# Side-chain replacements in a nanobody against a USP8 dimerisation domain-containing protein

The target is a USP8 dimerisation domain-containing protein from Physalacriaceae.

Target sequence, possibly one domain of the protein: MSSTSPRYPPPGGRPPRPPTIDDLAARAVVSQDNRIPIKSLLKTADTWRNRGQTYERQQDLQNAFVAYASAGKLALEIIVAHPDYDTALSKEQKSSLVKNGERILADLAGVKEKLLKQREDWDRKYGVVK

Starting nanobody, numbered sequentially rather than by an antibody scheme: EVQLVESGGGLVQPGGSLRLSCAASGFIFRFHAYSWVRQAPGKGLEWIGRIDVTSTTYYNPSLKSLVTISRDNSKNTLYLQMNSLRAEDTATYYCARDRSPFSDNPDGGMDYWGQGTTVTVSS

Here is the predicted structure of the unmutated complex.
Amino acid sequence: MSSTSPRYPPPGGRPPRPPTIDDLAARAVVSQDNRIPIKSLLKTADTWRNRGQTYERQQDLQNAFVAYASAGKLALEIIVAHPDYDTALSKEQKSSLVKNGERILADLAGVKEKLLKQREDWDRKYGVVK
Amino acid sequence: EVQLVESGGGLVQPGGSLRLSCAASGFIFRFHAYSWVRQAPGKGLEWIGRIDVTSTTYYNPSLKSLVTISRDNSKNTLYLQMNSLRAEDTATYYCARDRSPFSDNPDGGMDYWGQGTTVTVSS
Repeated sequence: MSSTSPRYPPPGGRPPRPPTIDDLAARAVVSQDNRIPIKSLLKTADTWRNRGQTYERQQDLQNAFVAYASAGKLALEIIVAHPDYDTALSKEQKSSLVKNGERILADLAGVKEKLLKQREDWDRKYGVVK
Repeated sequence: EVQLVESGGGLVQPGGSLRLSCAASGFIFRFHAYSWVRQAPGKGLEWIGRIDVTSTTYYNPSLKSLVTISRDNSKNTLYLQMNSLRAEDTATYYCARDRSPFSDNPDGGMDYWGQGTTVTVSS
């Protein structure tokens, strides 16, 4: 028996404190395998961004952040550092990657701001010290 | 080749202000987080603050009221504004690229450092 049951807040208590940005960033785990073709990584990054947008529309800001951070790690770190970056991508494609990276960062920034606000509001309503 | 080059150091009177710049090349500046760090003569490194990929800033609490970090992604340049300078602010100031661009915590360290620019607050 290795899985845990869903958890509910304690009776009569407060909702759990929202996670930190660091906690959420740590959940954005992406492959470091340089053998994965760069074009497959581009598709995976796009998939993560689309998931982030879906989560955001559903007001699931924590999963939206993790999805956007996963897309960002692929687009901004893994693909740019890929051994085939200079040979597999044209100048136009590299420019498109940079623009897409900027869009991912904008999405991430928007969700991050809302998450920080939620944590601040929680502290004000339920916290003992602020 | 990754390069970070600080500039704007020099002699300034106590109570004065100074803005340092850090010019970046050899990588996509926009995609990284950066720290400013200083080292007073004969002392260890002191972290001043960080600016992340979303332009969120984090400061050493002891310096928070005296410094402002900003970035201009169109110029690939990081800035450190310092105000109300005192003799104890005499130091070599470094910019550094942080290893982890998406975390609010700089525990991942820094992978590239500039050569530093020296600030002397006169007496």

Every structure and every change in binding described here comes from computation, not measurement.

## I28->V

With I28->V, the predicted affinity of the binder for the target falls sharply. In the starting nanobody, which serves as the template until a design betters it, I28 of CDR1 rests against target V80. Valine is one carbon shorter and keeps no stable contact, which suggests that this position needs reach as well as hydrophobicity.

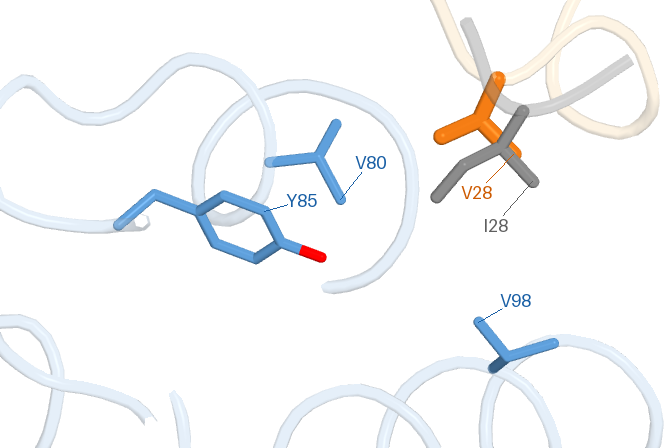
I28->V near target V80, Y85 and V98, with the old side chain gray, the new one orange and target residues blue. Throughout, dashed lines are the polar contacts of just the one model drawn; the discussion ignores those that don't recur across predictions.

## D52->G

Carrying D52->G, the binder is expected to attach much less firmly. In the template, D52 of CDR2 forms a salt bridge with target K112. Glycine removes the charge and loosens the backbone. Either could matter, but the design cannot be placed reliably on the target, so its contacts are unknown.

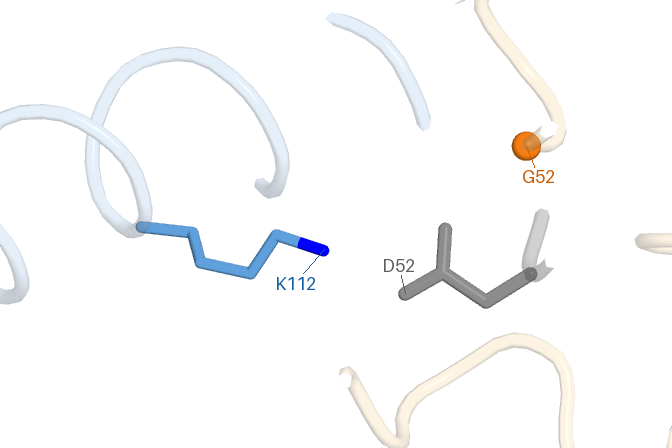
D52->G beside target K112.

## T54->S

With T54->S, modelled binding weakens. T54 of CDR2 lies against target A109, whereas serine, which keeps the hydroxyl but lacks the methyl group, finds no lasting partner. Binder Y58 also loses its hydrogen bond to target K112, and binder P101 leaves target E77. The methyl group probably helps seat the loop.

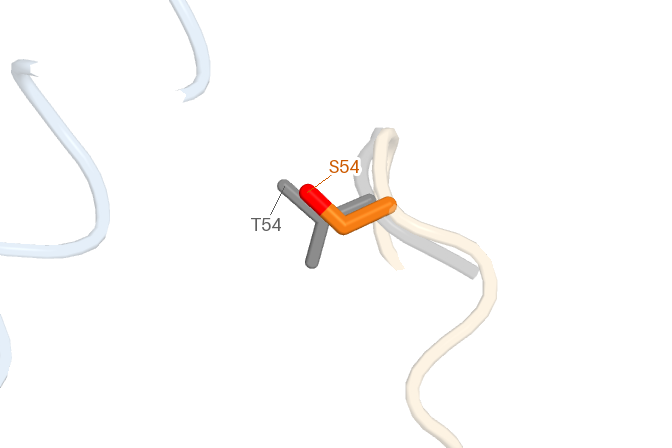
T54->S, with the old binder laid onto the new pose and no target residue near enough to draw.

## F102->Y

Adding F102->Y to the binder should leave predicted binding about the same. F102 of CDR3 nestles among target G72, K73, L76, E77 and L108. Tyrosine keeps L108 but otherwise meets target A25 and A69. Binder T54 gains a hydrogen bond to target K112, while binder D104 loses its salt bridge to that lysine and binder P101 parts from target E77. The gains and losses may cancel, and the template keeps phenylalanine.

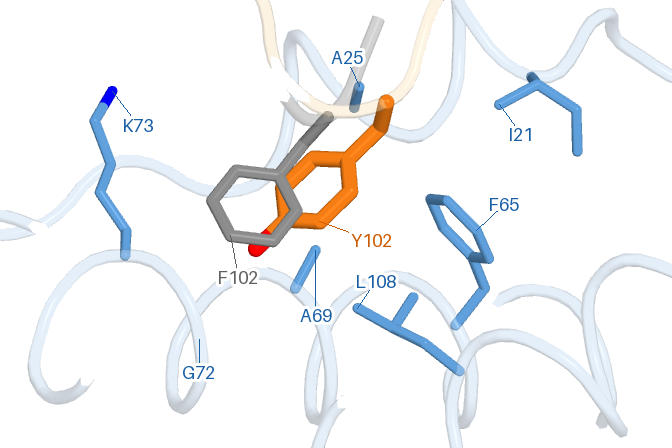
F102->Y among target I21, A25, F65, A69, G72, K73 and L108.

## T56->D

The T56->D design is predicted to bind far more loosely. In the template, T56 of CDR2 only grazes target K112. Aspartate might seem a good partner for a lysine, but it also adds negative charge near binder D52 and D104, which already pair with it. Such crowding is only a possible cause, since no dependable model of this complex emerges.

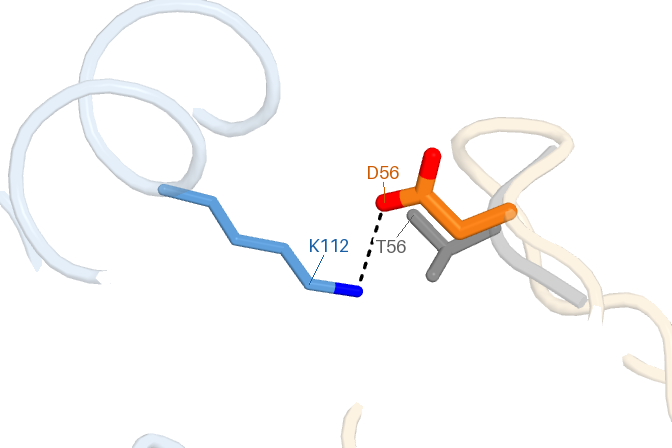
T56->D beside target K112.

## F102->W

With F102->W, computed binding comes out weaker than for the template. Tryptophan retains the packing with target G72, K73, L76 and L108, reaches L105 and hydrogen-bonds to E77. Further along CDR3, however, D104 loses its salt bridge to target K112 and N105 its backbone hydrogen bond to target D22. The larger ring appears to fit at the expense of its own loop.

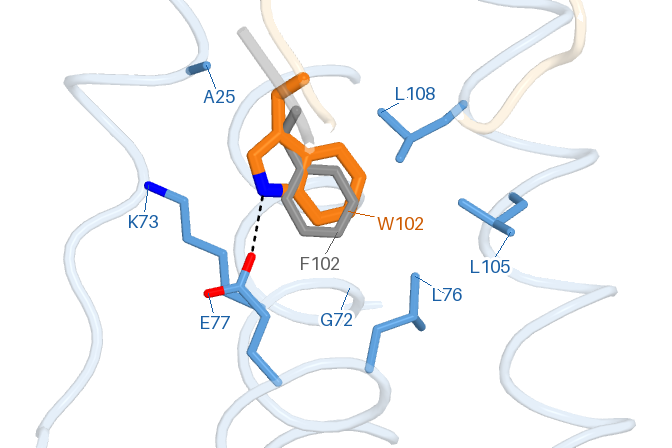
F102->W among target A25, G72, K73, L76, E77, L105 and L108.

## F102->T

With F102->T, predicted affinity drops steeply, and the binder's position on the target becomes uncertain. A small, polar threonine is unlikely to cover the surface that phenylalanine occupies between target G72, L76 and L108. Together with tyrosine and tryptophan, it points to a preference for an aromatic side chain with a single ring.

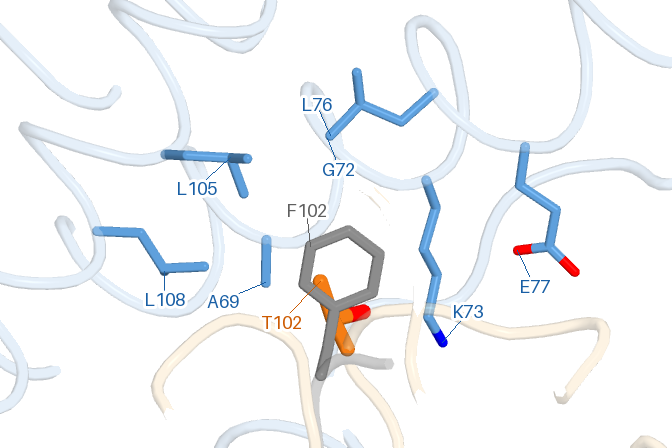
F102->T among target A69, G72, K73, L76, E77, L105 and L108.

## Y58->T

Carrying Y58->T, the binder is predicted to attach far more firmly. Y58 of CDR2 hydrogen-bonds to target K112, while threonine makes no persistent contact of its own. The gains lie elsewhere: binder T54 and T56 both form hydrogen bonds to K112, and binder N105 gains one to target D22 as binder S103 loses one. Removing the bulky ring plausibly lets CDR2 close around the lysine. This design becomes the template.

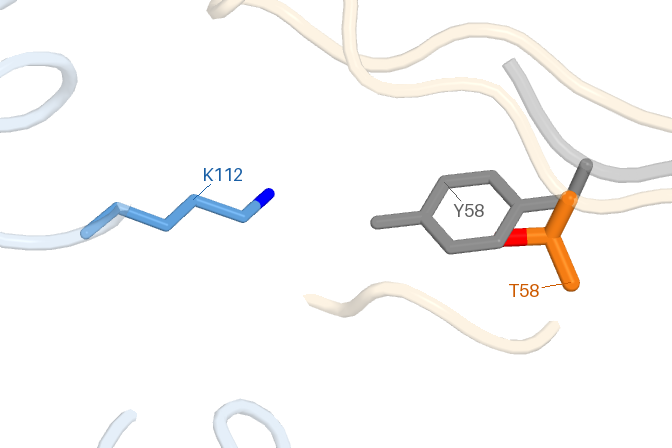
Y58->T beside target K112.

## V53->W

With V53->W, modelled binding weakens greatly. V53 of CDR2 touches target L105. Tryptophan extends to target L108 and K112 and hydrogen-bonds to the L105 backbone, but binder T54 loses its contact with L108 and its hydrogen bond to K112. Binder F31 also leaves target V80. The indole seems to take space that its neighbour uses better.

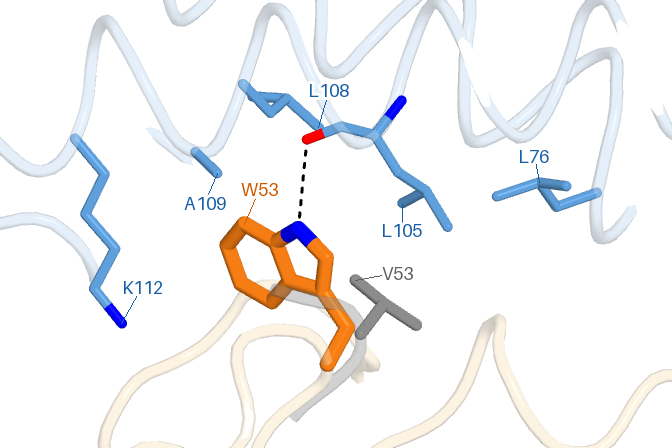
V53->W near target L76, L105, L108, A109 and K112.

## R30->S

Adding R30->S to the binder is expected to make binding tighter. R30 of CDR1 lies against target E102 and forms a salt bridge with it. Serine stays in contact and offers a hydrogen bond instead, while binder I28 gains packing with target V98. A short side chain has less freedom to lose on binding and may let CDR1 settle closer. The template now carries R30->S/Y58->T.

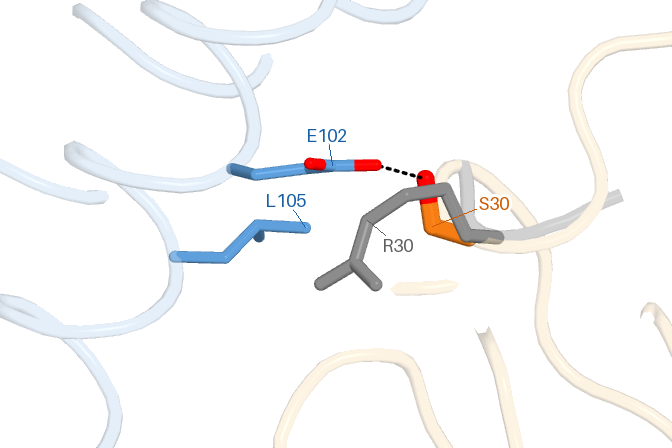
R30->S near target E102 and L105.

## D52->Q

The D52->Q design binds much more loosely in the prediction. Neutral glutamine cannot reproduce the salt bridge to target K112 and holds no other contact. Binder T54 loses its hydrogen bond to that lysine and its packing with target L108, and binder F31 separates from target V80. The aspartate may therefore help organise the surrounding interface.

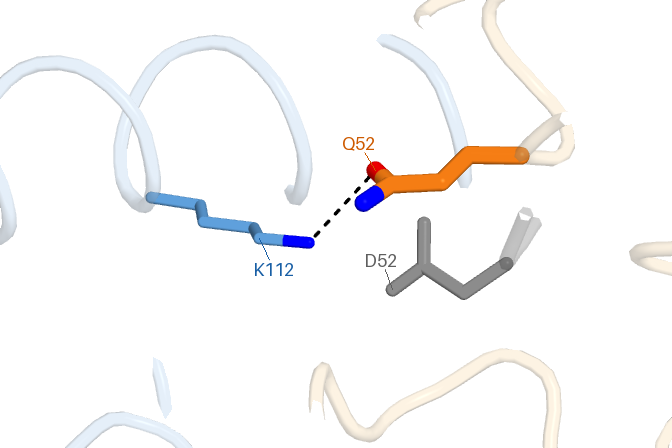
D52->Q beside target K112.

## T54->P

With T54->P, computed binding comes out far weaker than for the template. Binder T54 by now sits against target L108, A109 and K112 and hydrogen-bonds to the lysine. Proline, with neither a hydroxyl nor a backbone NH, merely brushes target A106 and A109. Binder T56 loses its hold on K112, binder R50 brings a positive charge near it, and binder D104 loses its backbone hydrogen bond to target D22. The rigid ring probably distorts CDR2.

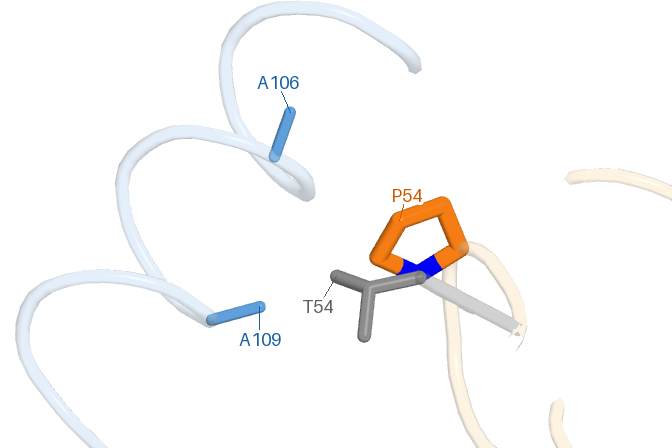
T54->P near target A106 and A109, with the old binder laid onto the new pose.

## D52->E

With D52->E, predicted affinity falls a long way. Glutamate preserves the charge, yet the salt bridge to target K112 disappears. Binder T54 loses its hydrogen bond and its packing with target L108 and A109. New contacts from binder F31 and P101 to target L105 suggest a shifted fit. Charge alone appears insufficient without the length of aspartate.

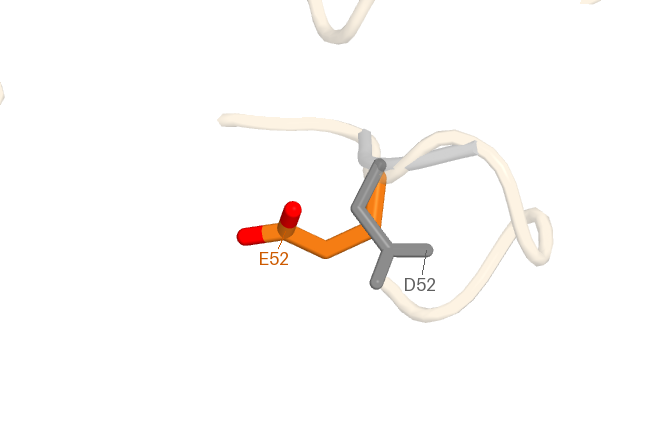
D52->E, with the old binder laid onto the new pose and no target residue within drawing range.

## F31->K

Carrying F31->K, the binder is expected to hold the target far less firmly. F31 of CDR1 covers a largely nonpolar patch formed by target L76, V80, L97, V98 and G101. The lysine design yields no trustworthy arrangement, but losing the ring and burying a charge there would both be likely to cost energy.

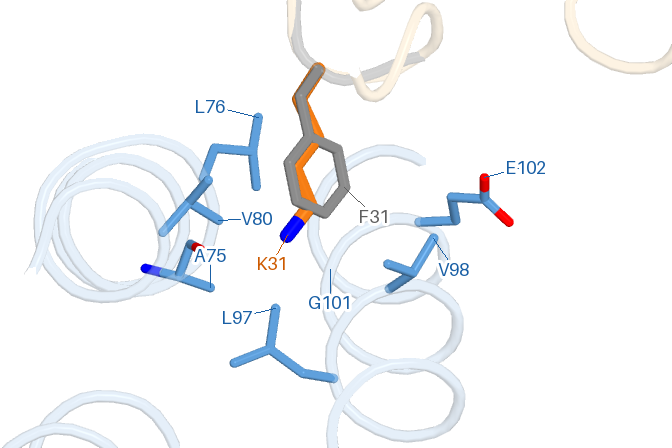
F31->K laid onto the earlier design's pose, among target A75, L76, V80, L97, V98, G101 and E102.

## D52->G on the R30->S/Y58->T template

With D52->G, modelled binding again weakens greatly, and this time the contacts can be examined. The salt bridge to target K112 is gone, binder T54 slips from K112 and L108 toward target A106, and binder R50 lies near the like-charged lysine. The two retained replacements evidently do not make the aspartate dispensable.

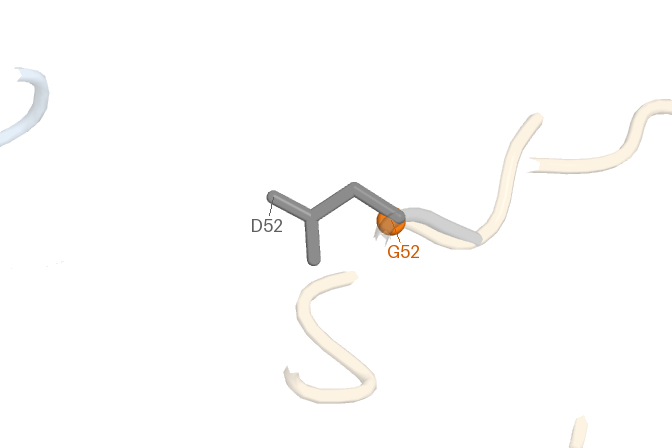
D52->G, with the old binder laid onto the new pose and no target residue close enough to show.

## T54->D

Adding T54->D is predicted to make binding much weaker. Of the threonine's contacts, aspartate keeps only target A109, and it forms no salt bridge with target K112. Binder T56 also lets go of the lysine, and binder F31 loses target V80. As with serine and proline, the likely problem is losing threonine's combination of methyl and hydroxyl groups.

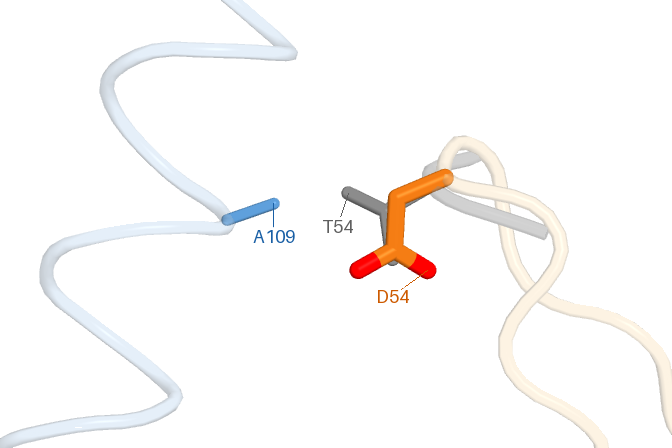
T54->D near target A109, with the old binder laid onto the new pose.

## V53->L

The V53->L design is computed to bind far more loosely. Leucine touches target L105 just as valine does, and the only other change is that binder D104 approaches the like-charged target D22. These contacts do not readily explain so large a loss, although the tryptophan result also hints at limited room.

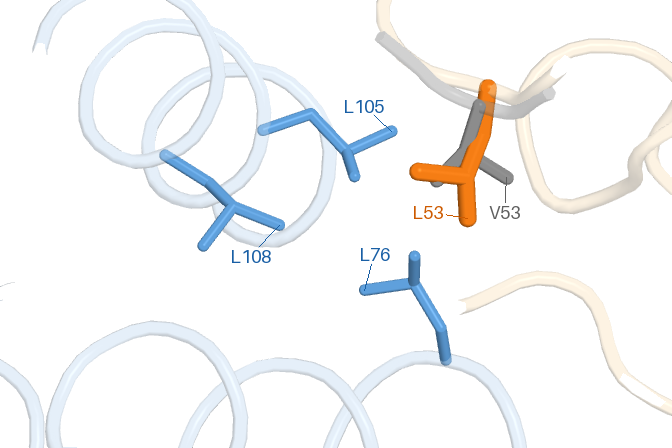
V53->L near target L76, L105 and L108.

## The resulting design

The best design carries R30->S/Y58->T. Its predicted binding is far stronger than that of the starting nanobody, and its interface is modelled with confidence.

Final sequence: EVQLVESGGGLVQPGGSLRLSCAASGFIFSFHAYSWVRQAPGKGLEWIGRIDVTSTTTYNPSLKSLVTISRDNSKNTLYLQMNSLRAEDTATYYCARDRSPFSDNPDGGMDYWGQGTTVTVSS

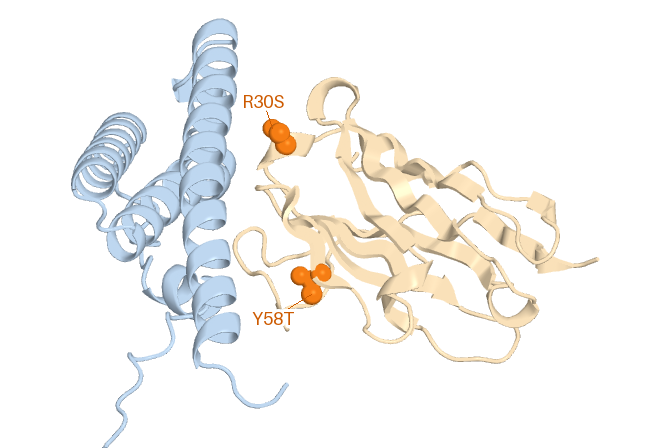
The final complex, with the target pale blue, the binder pale orange and the R30->S/Y58->T side chains as orange spheres.

## What this target wants from a binder

The predictions favor a compact polar cluster around target K112. Binder D52 and D104 supply salt bridges, while T54 and T56 supply hydrogen bonds. Position 52 prefers aspartate even to glutamate, and position 54 prefers threonine even to serine. At position 58, threonine does much better than tyrosine, apparently by leaving room for the cluster.

On the nonpolar faces of the target helices, the predictions favor closely sized hydrophobic side chains. Binder I28 and F31 cover the patch around target V80 and V98, binder V53 meets target L105, and binder F102 lies between target G72, L76 and L108. Tyrosine serves about equally well at 102. Among the other polar contacts, serine at binder position 30 suits target E102 better than arginine, and binder D104 and N105 make backbone hydrogen bonds with target D22.

The replacements to avoid, by these predictions, are a shorter side chain at binder position 28, lysine at 31, extra bulk at 53, proline at 54, aspartate at 54 or 56, and threonine or tryptophan at 102. New contacts at one position can come with losses at its neighbours, so each replacement is best judged across the whole interface.